User: The target is a ZW10 C-terminal helical domain-containing protein from Exobasidiomycetes, possibly just one domain of it: MSALGALVEHVLSRVLSEVEDLEDISEKESERIAEAVKLLAPLEDLFVDPRSGQTAVALFVPSWFKCSYLCEILTGSLADIDFLYSEAAALVDYSPRELAKLVRALFADTPKRQKLLEKFVIAPPT

The starting binder is this nanobody: QVQLVESGGGLVQAGGSLRLSCVVSGSVPSLATMGWYRQAPGKQRELVAAIYSLGLTYYVDSVKGRFTISKDNAKKTVYLQMNSLKPEDTADYFCNLHRGRGYYLNVWGQGTQVTVSS

Folding the sequences together gives this model.
Amino acid sequence: MSALGALVEHVLSRVLSEVEDLEDISEKESERIAEAVKLLAPLEDLFVDPRSGQTAVALFVPSWFKCSYLCEILTGSLADIDFLYSEAAALVDYSPRELAKLVRALFADTPKRQKLLEKFVIAPPT
Amino acid sequence: QVQLVESGGGLVQAGGSLRLSCVVSGSVPSLATMGWYRQAPGKQRELVAAIYSLGLTYYVDSVKGRFTISKDNAKKTVYLQMNSLKPEDTADYFCNLHRGRGYYLNVWGQGTQVTVSS
Repeated sequence: MSALGALVEHVLSRVLSEVEDLEDISEKESERIAEAVKLLAPLEDLFVDPRSGQTAVALFVPSWFKCSYLCEILTGSLADIDFLYSEAAALVDYSPRELAKLVRALFADTPKRQKLLEKFVIAPPT
Repeated sequence: QVQLVESGGGLVQAGGSLRLSCVVSGSVPSLATMGWYRQAPGKQRELVAAIYSLGLTYYVDSVKGRFTISKDNAKKTVYLQMNSLKPEDTADYFCNLHRGRGYYLNVWGQGTQVTVSS
């Protein structure tokens, strides 16, 4: 269990690191990355506590949810990302700086992009 | 190709309930976002609820606590359970499926009318 979790964490942390290093991500690249990560989604079942039925995946794979939400960011529109950030509070594992860098890498410089980036800069302290 | 067919609309009294269904045919991308939008006469179409590929749900403030979006992957169906309906909820309701930053896949159903009388 812990050895499998460490292997999965190694793969996911590499995905997160490689994506962070990309300054320009084409839509084709973002789809490929998201689909590759999705192939790992069934592995969550291996970390479900059989007594409670609750997932323990975050204990064994700390990057699990951060990487899962990366898939939503990579395949989402500016509006989707805005809702995930502002209303759903789903992107709590990302700093404002990380989100700004991702949005700049994914979207052209438009007024809609600029409006979203401003939310990250003026967000209250967490 | 992907097609969406809505059903479940109708006339209902204020305080009542309706359940909308959206059946998806064709090959559905695994990371597509689905949602319900509504449009009253003379108004812009607005998002009501969304369900993301990982199961996260989102609701516009005016329907929070009253509406529930859900999906059944085996039946390829997305539902909108609408409770405590108000006359303000009267609109055409449209199912949407989209994927991609530029919405390279963006499919709409034909809509189903919901009328809430006082």

Where do they meet?

Model: On a mostly helical, acidic surface. Numbering each chain sequentially, binder CDR1 lies against target Ala34 and Lys38. CDR2 covers target Tyr69, Glu72, Asp80 and Phe83, while CDR3 reaches target Glu27, Glu31, Glu35 and Phe107. All structures and binding effects here are computed, with no binder made or assayed.

User: What does changing binder leucine 54 to asparagine do?

Model: Predicted affinity decreases, so the starting design remains the incumbent. Leu54 rests against target Ser68 and Glu72, and its backbone hydrogen-bonds to that glutamate. The candidate cannot be placed reliably, so a preference for a nonpolar side chain here is only an inference.

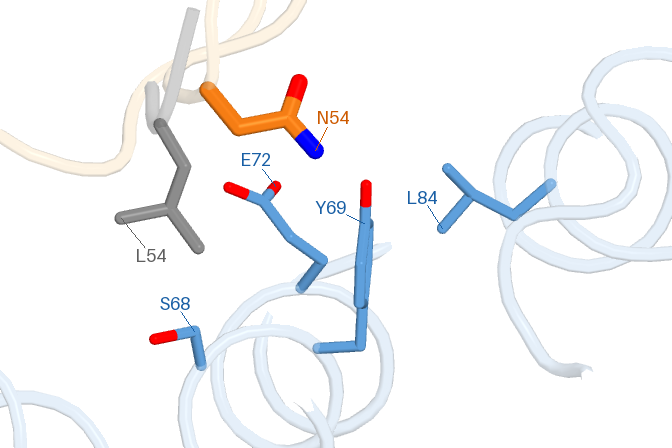
Leucine 54 to asparagine, with the old side chain gray, the new one orange, and target Ser68, Tyr69, Glu72 and Leu84 blue. Here and below, any dashes link polar atoms that lie close in one sampled model; the text goes by what most predictions agree on, which may be fewer bonds.

User: What about alanine 32 to tryptophan, threonine 33 to lysine and tyrosine 58 to arginine?

Model: This candidate outperforms the start in silico and becomes the incumbent. Ala32 and Thr33 have no stable partners, whereas Trp32 leans on target Lys38 and Lys33 forms a salt bridge with target Asp80. Arg58 preserves the tyrosine's contact with target Phe83. Added surface and complementary charge plausibly outweigh the packing lost by binder Leu31 and Tyr103, though no single substitution can be credited.

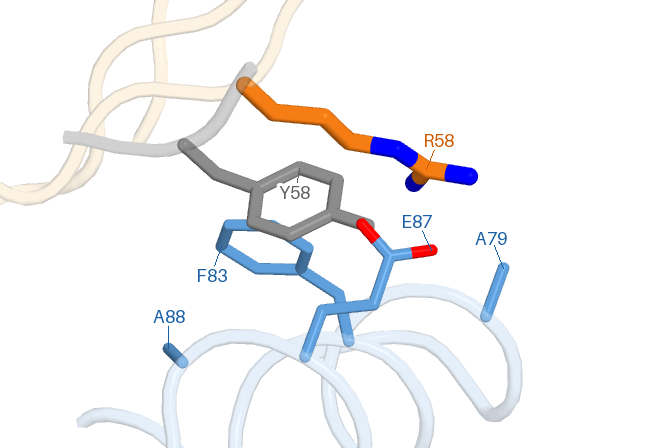
Tyrosine 58 to arginine, with target Ala79, Phe83, Glu87 and Ala88.

User: And serine 30 to phenylalanine with histidine 98 to arginine?

Model: Computed binding is essentially unchanged, and the incumbent stays. Phe30 settles against target Lys38, which the serine only grazes, and binder Leu56 gains contact with target Tyr69. Neither residue at binder position 98 has a steady partner. The extra packing brings no evident benefit.

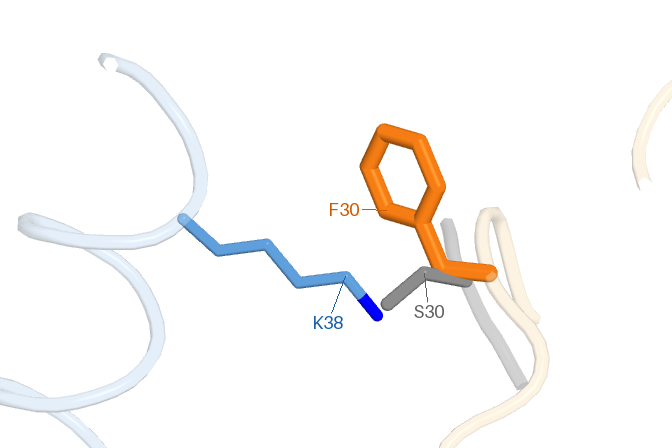
Serine 30 to phenylalanine, with target Lys38.

User: How about arginine 99 to lysine, arginine 101 to tyrosine and tyrosine 104 to arginine?

Model: Predicted affinity decreases sharply. In the incumbent, Arg99 forms salt bridges with target Glu31 and Glu35, Arg101 hydrogen-bonds to the target backbone at Ile25, Ser26 and Leu106, and Tyr104 lies against target Glu27 and Glu31. The candidate has no trustworthy placement, but disruption of this network is a likely cause.

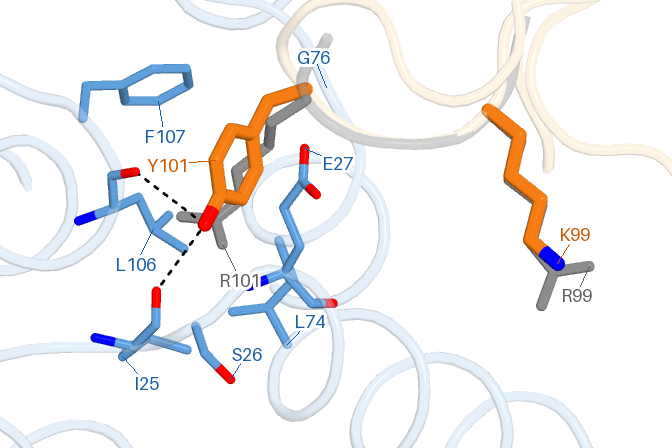
Arginine 101 to tyrosine and arginine 99 to lysine, with target Ile25, Ser26, Glu27, Leu106 and Phe107.

User: What happens with leucine 56 to valine and glycine 102 to serine?

Model: Computed binding goes up, and both are carried forward. Val56 sits against target Leu84, where the leucine only brushes the surface. Ser102 supplies a hydroxyl that glycine lacks and hydrogen-bonds to target Glu27. Binder Tyr52 also reaches target Leu84, and binder Arg58 pairs with target Asp80, although binder Leu54 lets go of target Glu72. The gain may reflect a better overall fit.

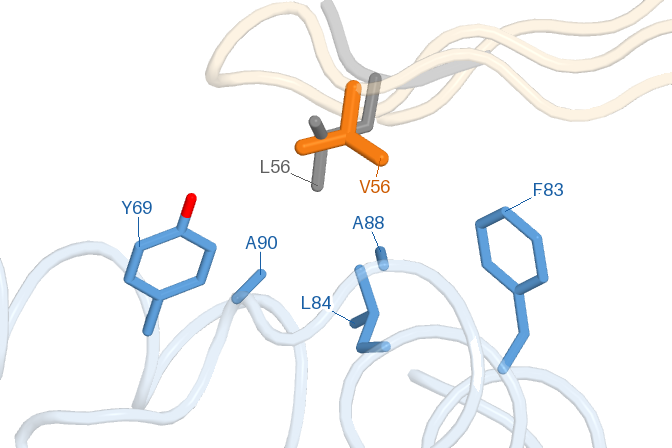
Leucine 56 to valine, with target Tyr69, Phe83, Leu84, Ala88 and Ala90.

User: And tyrosine 52 to glycine with leucine 54 to phenylalanine?

Model: The pair is predicted to diminish binding greatly. Tyr52 spans target Glu72, Asp80, Phe83 and Leu84 and hydrogen-bonds to the aspartate, while glycine hardly reaches the glutamate. The binder shifts, with position 54 moving from target Ser68 and Tyr69 to Lys38 and Cys71. The new ring apparently cannot make up for the missing one.

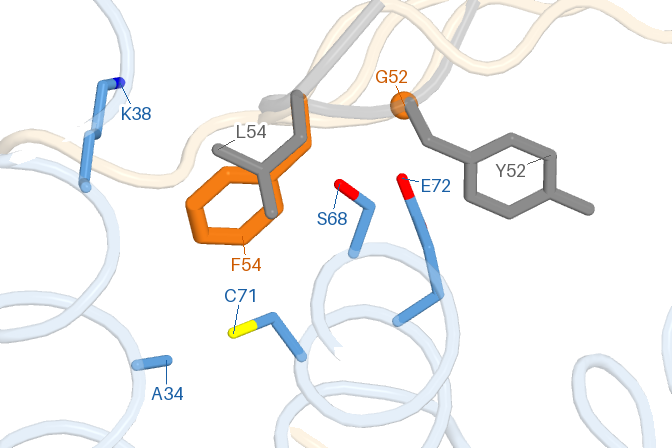
Leucine 54 to phenylalanine and tyrosine 52 to glycine, with the old binder laid onto the new pose near target Lys38, Ser68, Cys71 and Glu72.

User: What of tyrosine 52 to glutamate, serine 53 to glycine and serine 102 to arginine?

Model: Computed binding goes down steeply, and no dependable pose emerges. The substitutions remove the tyrosine ring, the Ser53 hydroxyl that bonds to target Lys38 and Glu72, and the Ser102 hydroxyl that bonds to target Glu27. Binder Glu52 might also be repelled by target Glu72 and Asp80.

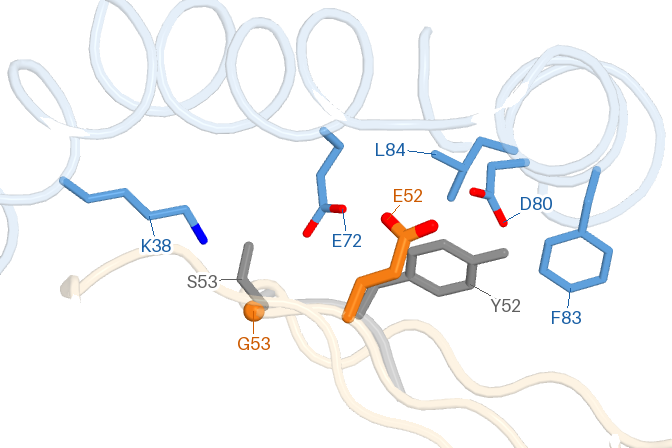
Tyrosine 52 to glutamate and serine 53 to glycine, laid onto the earlier pose, with target Lys38, Glu72, Asp80 and Phe83.

User: What does proline 29 to tyrosine do alone?

Model: It is predicted to boost binding, giving a new incumbent. Neither residue holds a lasting target contact, so the effect seems indirect, perhaps through releasing proline's backbone constraint. Binder Arg101 trades target Leu106 for a hydrogen bond to the target's Gly76 backbone, and binder Ser102 gains one to target Glu31.

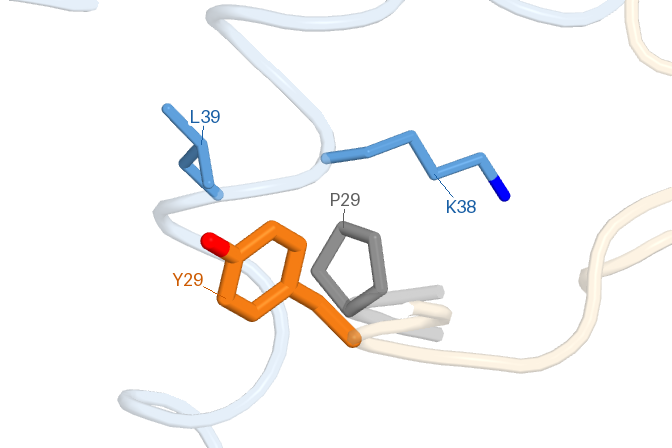
Proline 29 to tyrosine, with target Lys38 and Leu39.

User: And serine 53 to aspartate?

Model: That candidate underperforms in silico. Aspartate gains a salt bridge with target Lys38 and keeps the backbone hydrogen bond to target Glu72, but replaces the serine's side-chain bond to that glutamate with a nearby negative charge. Repulsion probably contributes, as may the loss of binder Arg58's bridge to target Asp80.

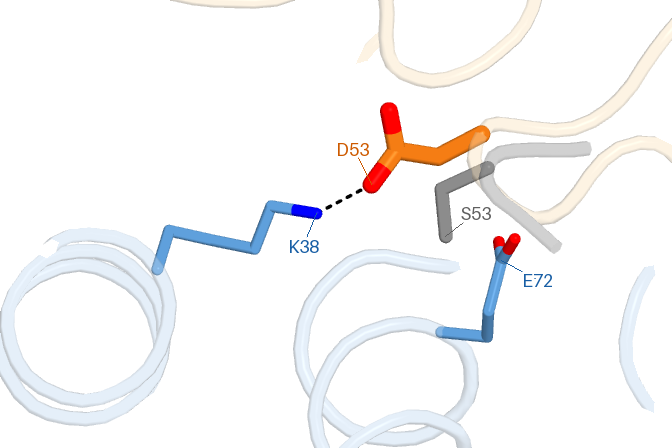
Serine 53 to aspartate, with target Lys38 and Glu72.

User: How do serine 30 to phenylalanine and histidine 98 to arginine fare on this incumbent?

Model: Here predicted affinity decreases. Phe30 again meets target Lys38, but His98 now has a hydrogen bond to the target's Thr75 backbone to lose, and arginine only skims that area. Binder Ser102 also loses its bonds to target Glu27 and Glu31. A previously neutral pair can evidently become costly when its surroundings change.

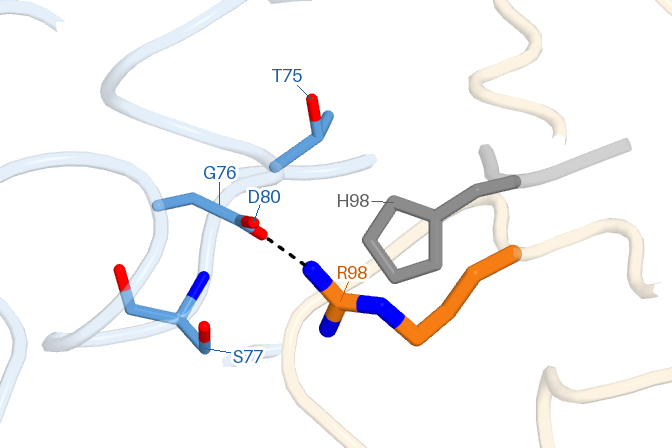
Histidine 98 to arginine, with target Thr75, Gly76, Ser77 and Asp80.

User: What about tryptophan 32 to tyrosine, serine 53 to glutamine and leucine 54 to alanine?

Model: Computed binding goes down. Tyr32 hydrogen-bonds to target Glu35 but gives up tryptophan's spread across target Ala34, Glu35 and Lys38. Gln53 adds bonds to target Cys71 and Thr75, while Ala54 keeps target Tyr69 and exchanges Ser68 for Glu72. Binder Arg58 loses its salt bridge. The new polar contacts seem not to repay these losses.

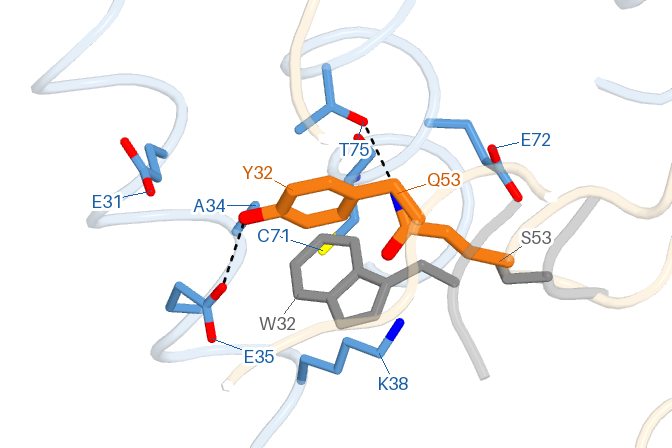
Serine 53 to glutamine and tryptophan 32 to tyrosine, with target Glu35, Lys38, Cys71, Glu72 and Thr75.

User: And tyrosine 29 to phenylalanine, serine 30 to proline and tyrosine 52 to isoleucine?

Model: This set underperforms by a wide margin in silico. Phe29 finds target Glu35 and Pro30 stays unengaged, while Ile52 retains only target Glu72 among the tyrosine's partners. Binder Trp32 also comes away from target Glu35 and Lys38, so the damage could lie in either loop.

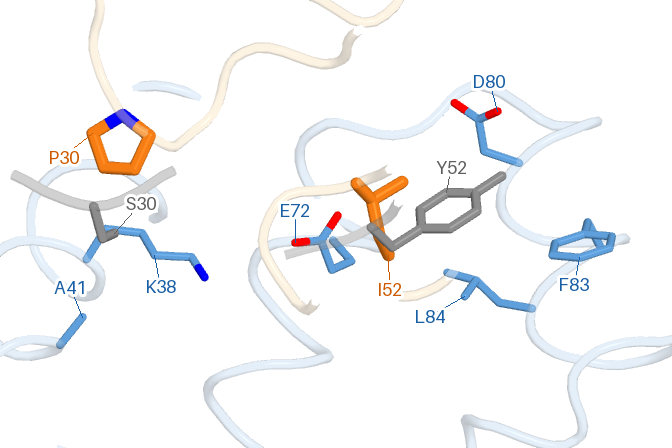
Tyrosine 52 to isoleucine and serine 30 to proline, with target Lys38, Glu72, Asp80, Phe83 and Leu84.

User: How about serine 30 to threonine, serine 53 to leucine and valine 56 to methionine?

Model: Predicted affinity decreases substantially. Thr30 picks up target Lys38, and Met56 extends beyond target Leu84 to Ala88 and Ala90. However, Leu53 puts hydrocarbon against target Glu72 where serine offers a hydrogen bond. Covering a carboxylate without a polar partner may be costly, though that substitution is not isolated here.

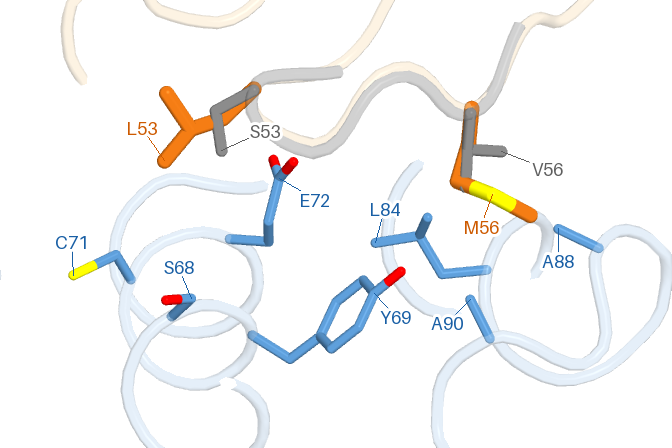
Valine 56 to methionine and serine 53 to leucine, with target Glu72, Leu84, Ala88 and Ala90.

User: What does arginine 58 to alanine do?

Model: It is predicted to diminish binding severely. Alanine still touches target Phe83, but the salt bridge to target Asp80 disappears. With no other contact changes, this points to the arginine's charge and reach as important.

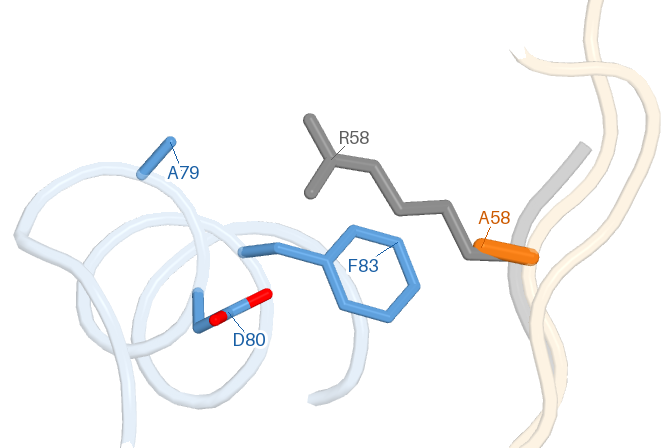
Arginine 58 to alanine, with target Ala79, Asp80 and Phe83.

User: And tyrosine 29 to isoleucine, serine 30 to phenylalanine and leucine 31 to alanine?

Model: Predicted affinity increases, making this candidate the incumbent. Ile29 makes a nonpolar contact with target Pro42 that the tyrosine lacks. The backbone of Ala31 hydrogen-bonds to target Lys38, which the leucine scarcely meets, and Phe30, like the serine, has no steady partner. Binder Lys33 loses packing against target Asp80 but keeps its salt bridge. Together the substitutions may seat CDR1 better.

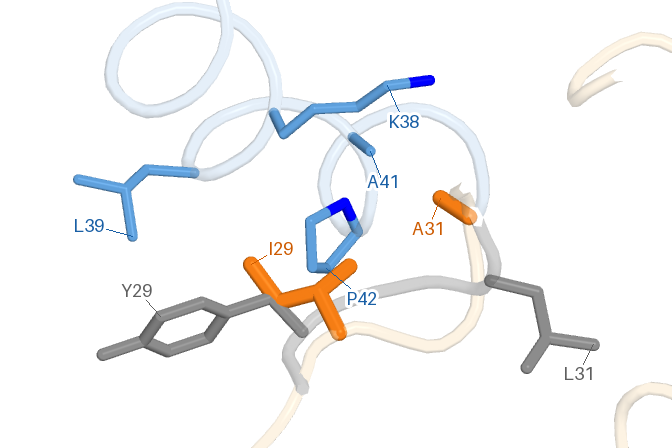
Leucine 31 to alanine and tyrosine 29 to isoleucine, with target Lys38, Leu39, Ala41 and Pro42.

User: What about tyrosine 52 to methionine, arginine 99 to leucine and arginine 101 to tyrosine?

Model: Computed binding goes down dramatically, so the incumbent stands. Methionine lacks the hydroxyl that Tyr52 offers target Asp80, leucine cannot reproduce Arg99's bridge to target Glu35, and tyrosine is unlikely to match Arg101's bonds to the target backbone at Leu74 and Gly76. With the candidate's placement uncertain, these explanations remain inferences.

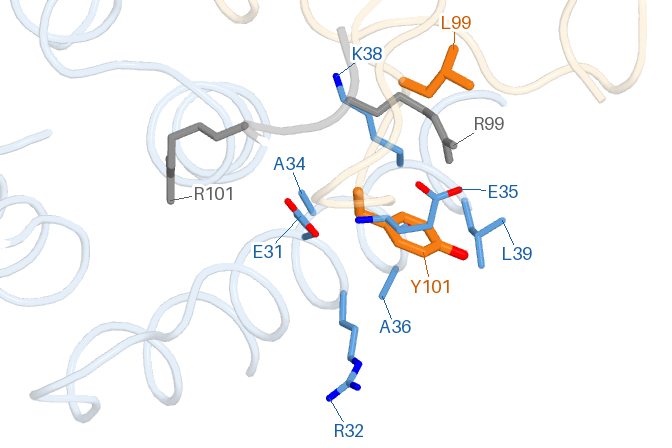
Arginine 101 to tyrosine and arginine 99 to leucine, laid onto the earlier pose, with target Glu31, Ala34, Glu35 and Lys38.

User: Which design comes out best overall?

Model: The incumbent, which far outperforms the start in silico. It carries Ile29, Phe30, Ala31, Trp32, Lys33, Val56, Arg58 and Ser102, and its interface is modelled with confidence.

Its sequence is: QVQLVESGGGLVQAGGSLRLSCVVSGSVIFAWKMGWYRQAPGKQRELVAAIYSLGVTRYVDSVKGRFTISKDNAKKTVYLQMNSLKPEDTADYFCNLHRGRSYYLNVWGQGTQVTVSS

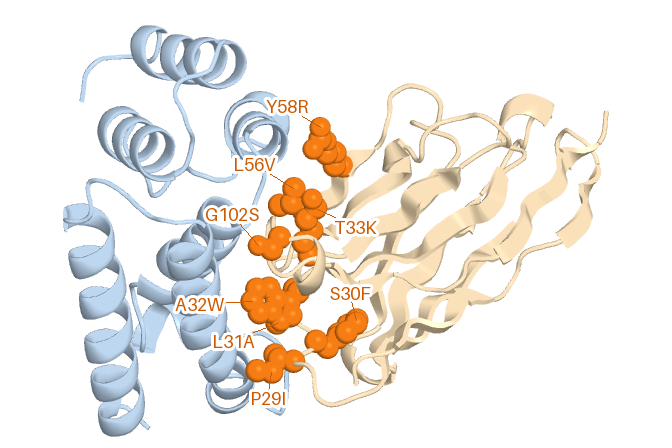
The whole final complex, with the target pale blue, the binder pale orange and side chains that differ from the start as orange spheres.

User: So what does this target want from a binder?

Model: The predictions favor positive charges and hydrogen-bond donors facing its acidic residues. Binder Arg58, the best-isolated case, joins Lys33 at target Asp80. Binder Arg99 pairs with target Glu35, and small hydroxyl side chains at binder positions 53 and 102 suit target Glu72 and Glu31. Binder His98 and Arg101 hold the target backbone from Leu74 to Gly76.

They also favor fitted nonpolar surfaces: binder Tyr52 and Val56 at target Phe83 and Leu84, binder Leu54 at target Phe65 and Tyr69, binder Trp32 along target Lys38, and binder Ile29 at target Pro42.

They disfavor shortening binder Arg58 to alanine, or placing an acid at binder position 53 or asparagine at 54. Every candidate replacing binder Tyr52, or Arg99 and Arg101 together, has much weaker predicted binding, so those residues are best retained, although the evidence comes from combined substitutions.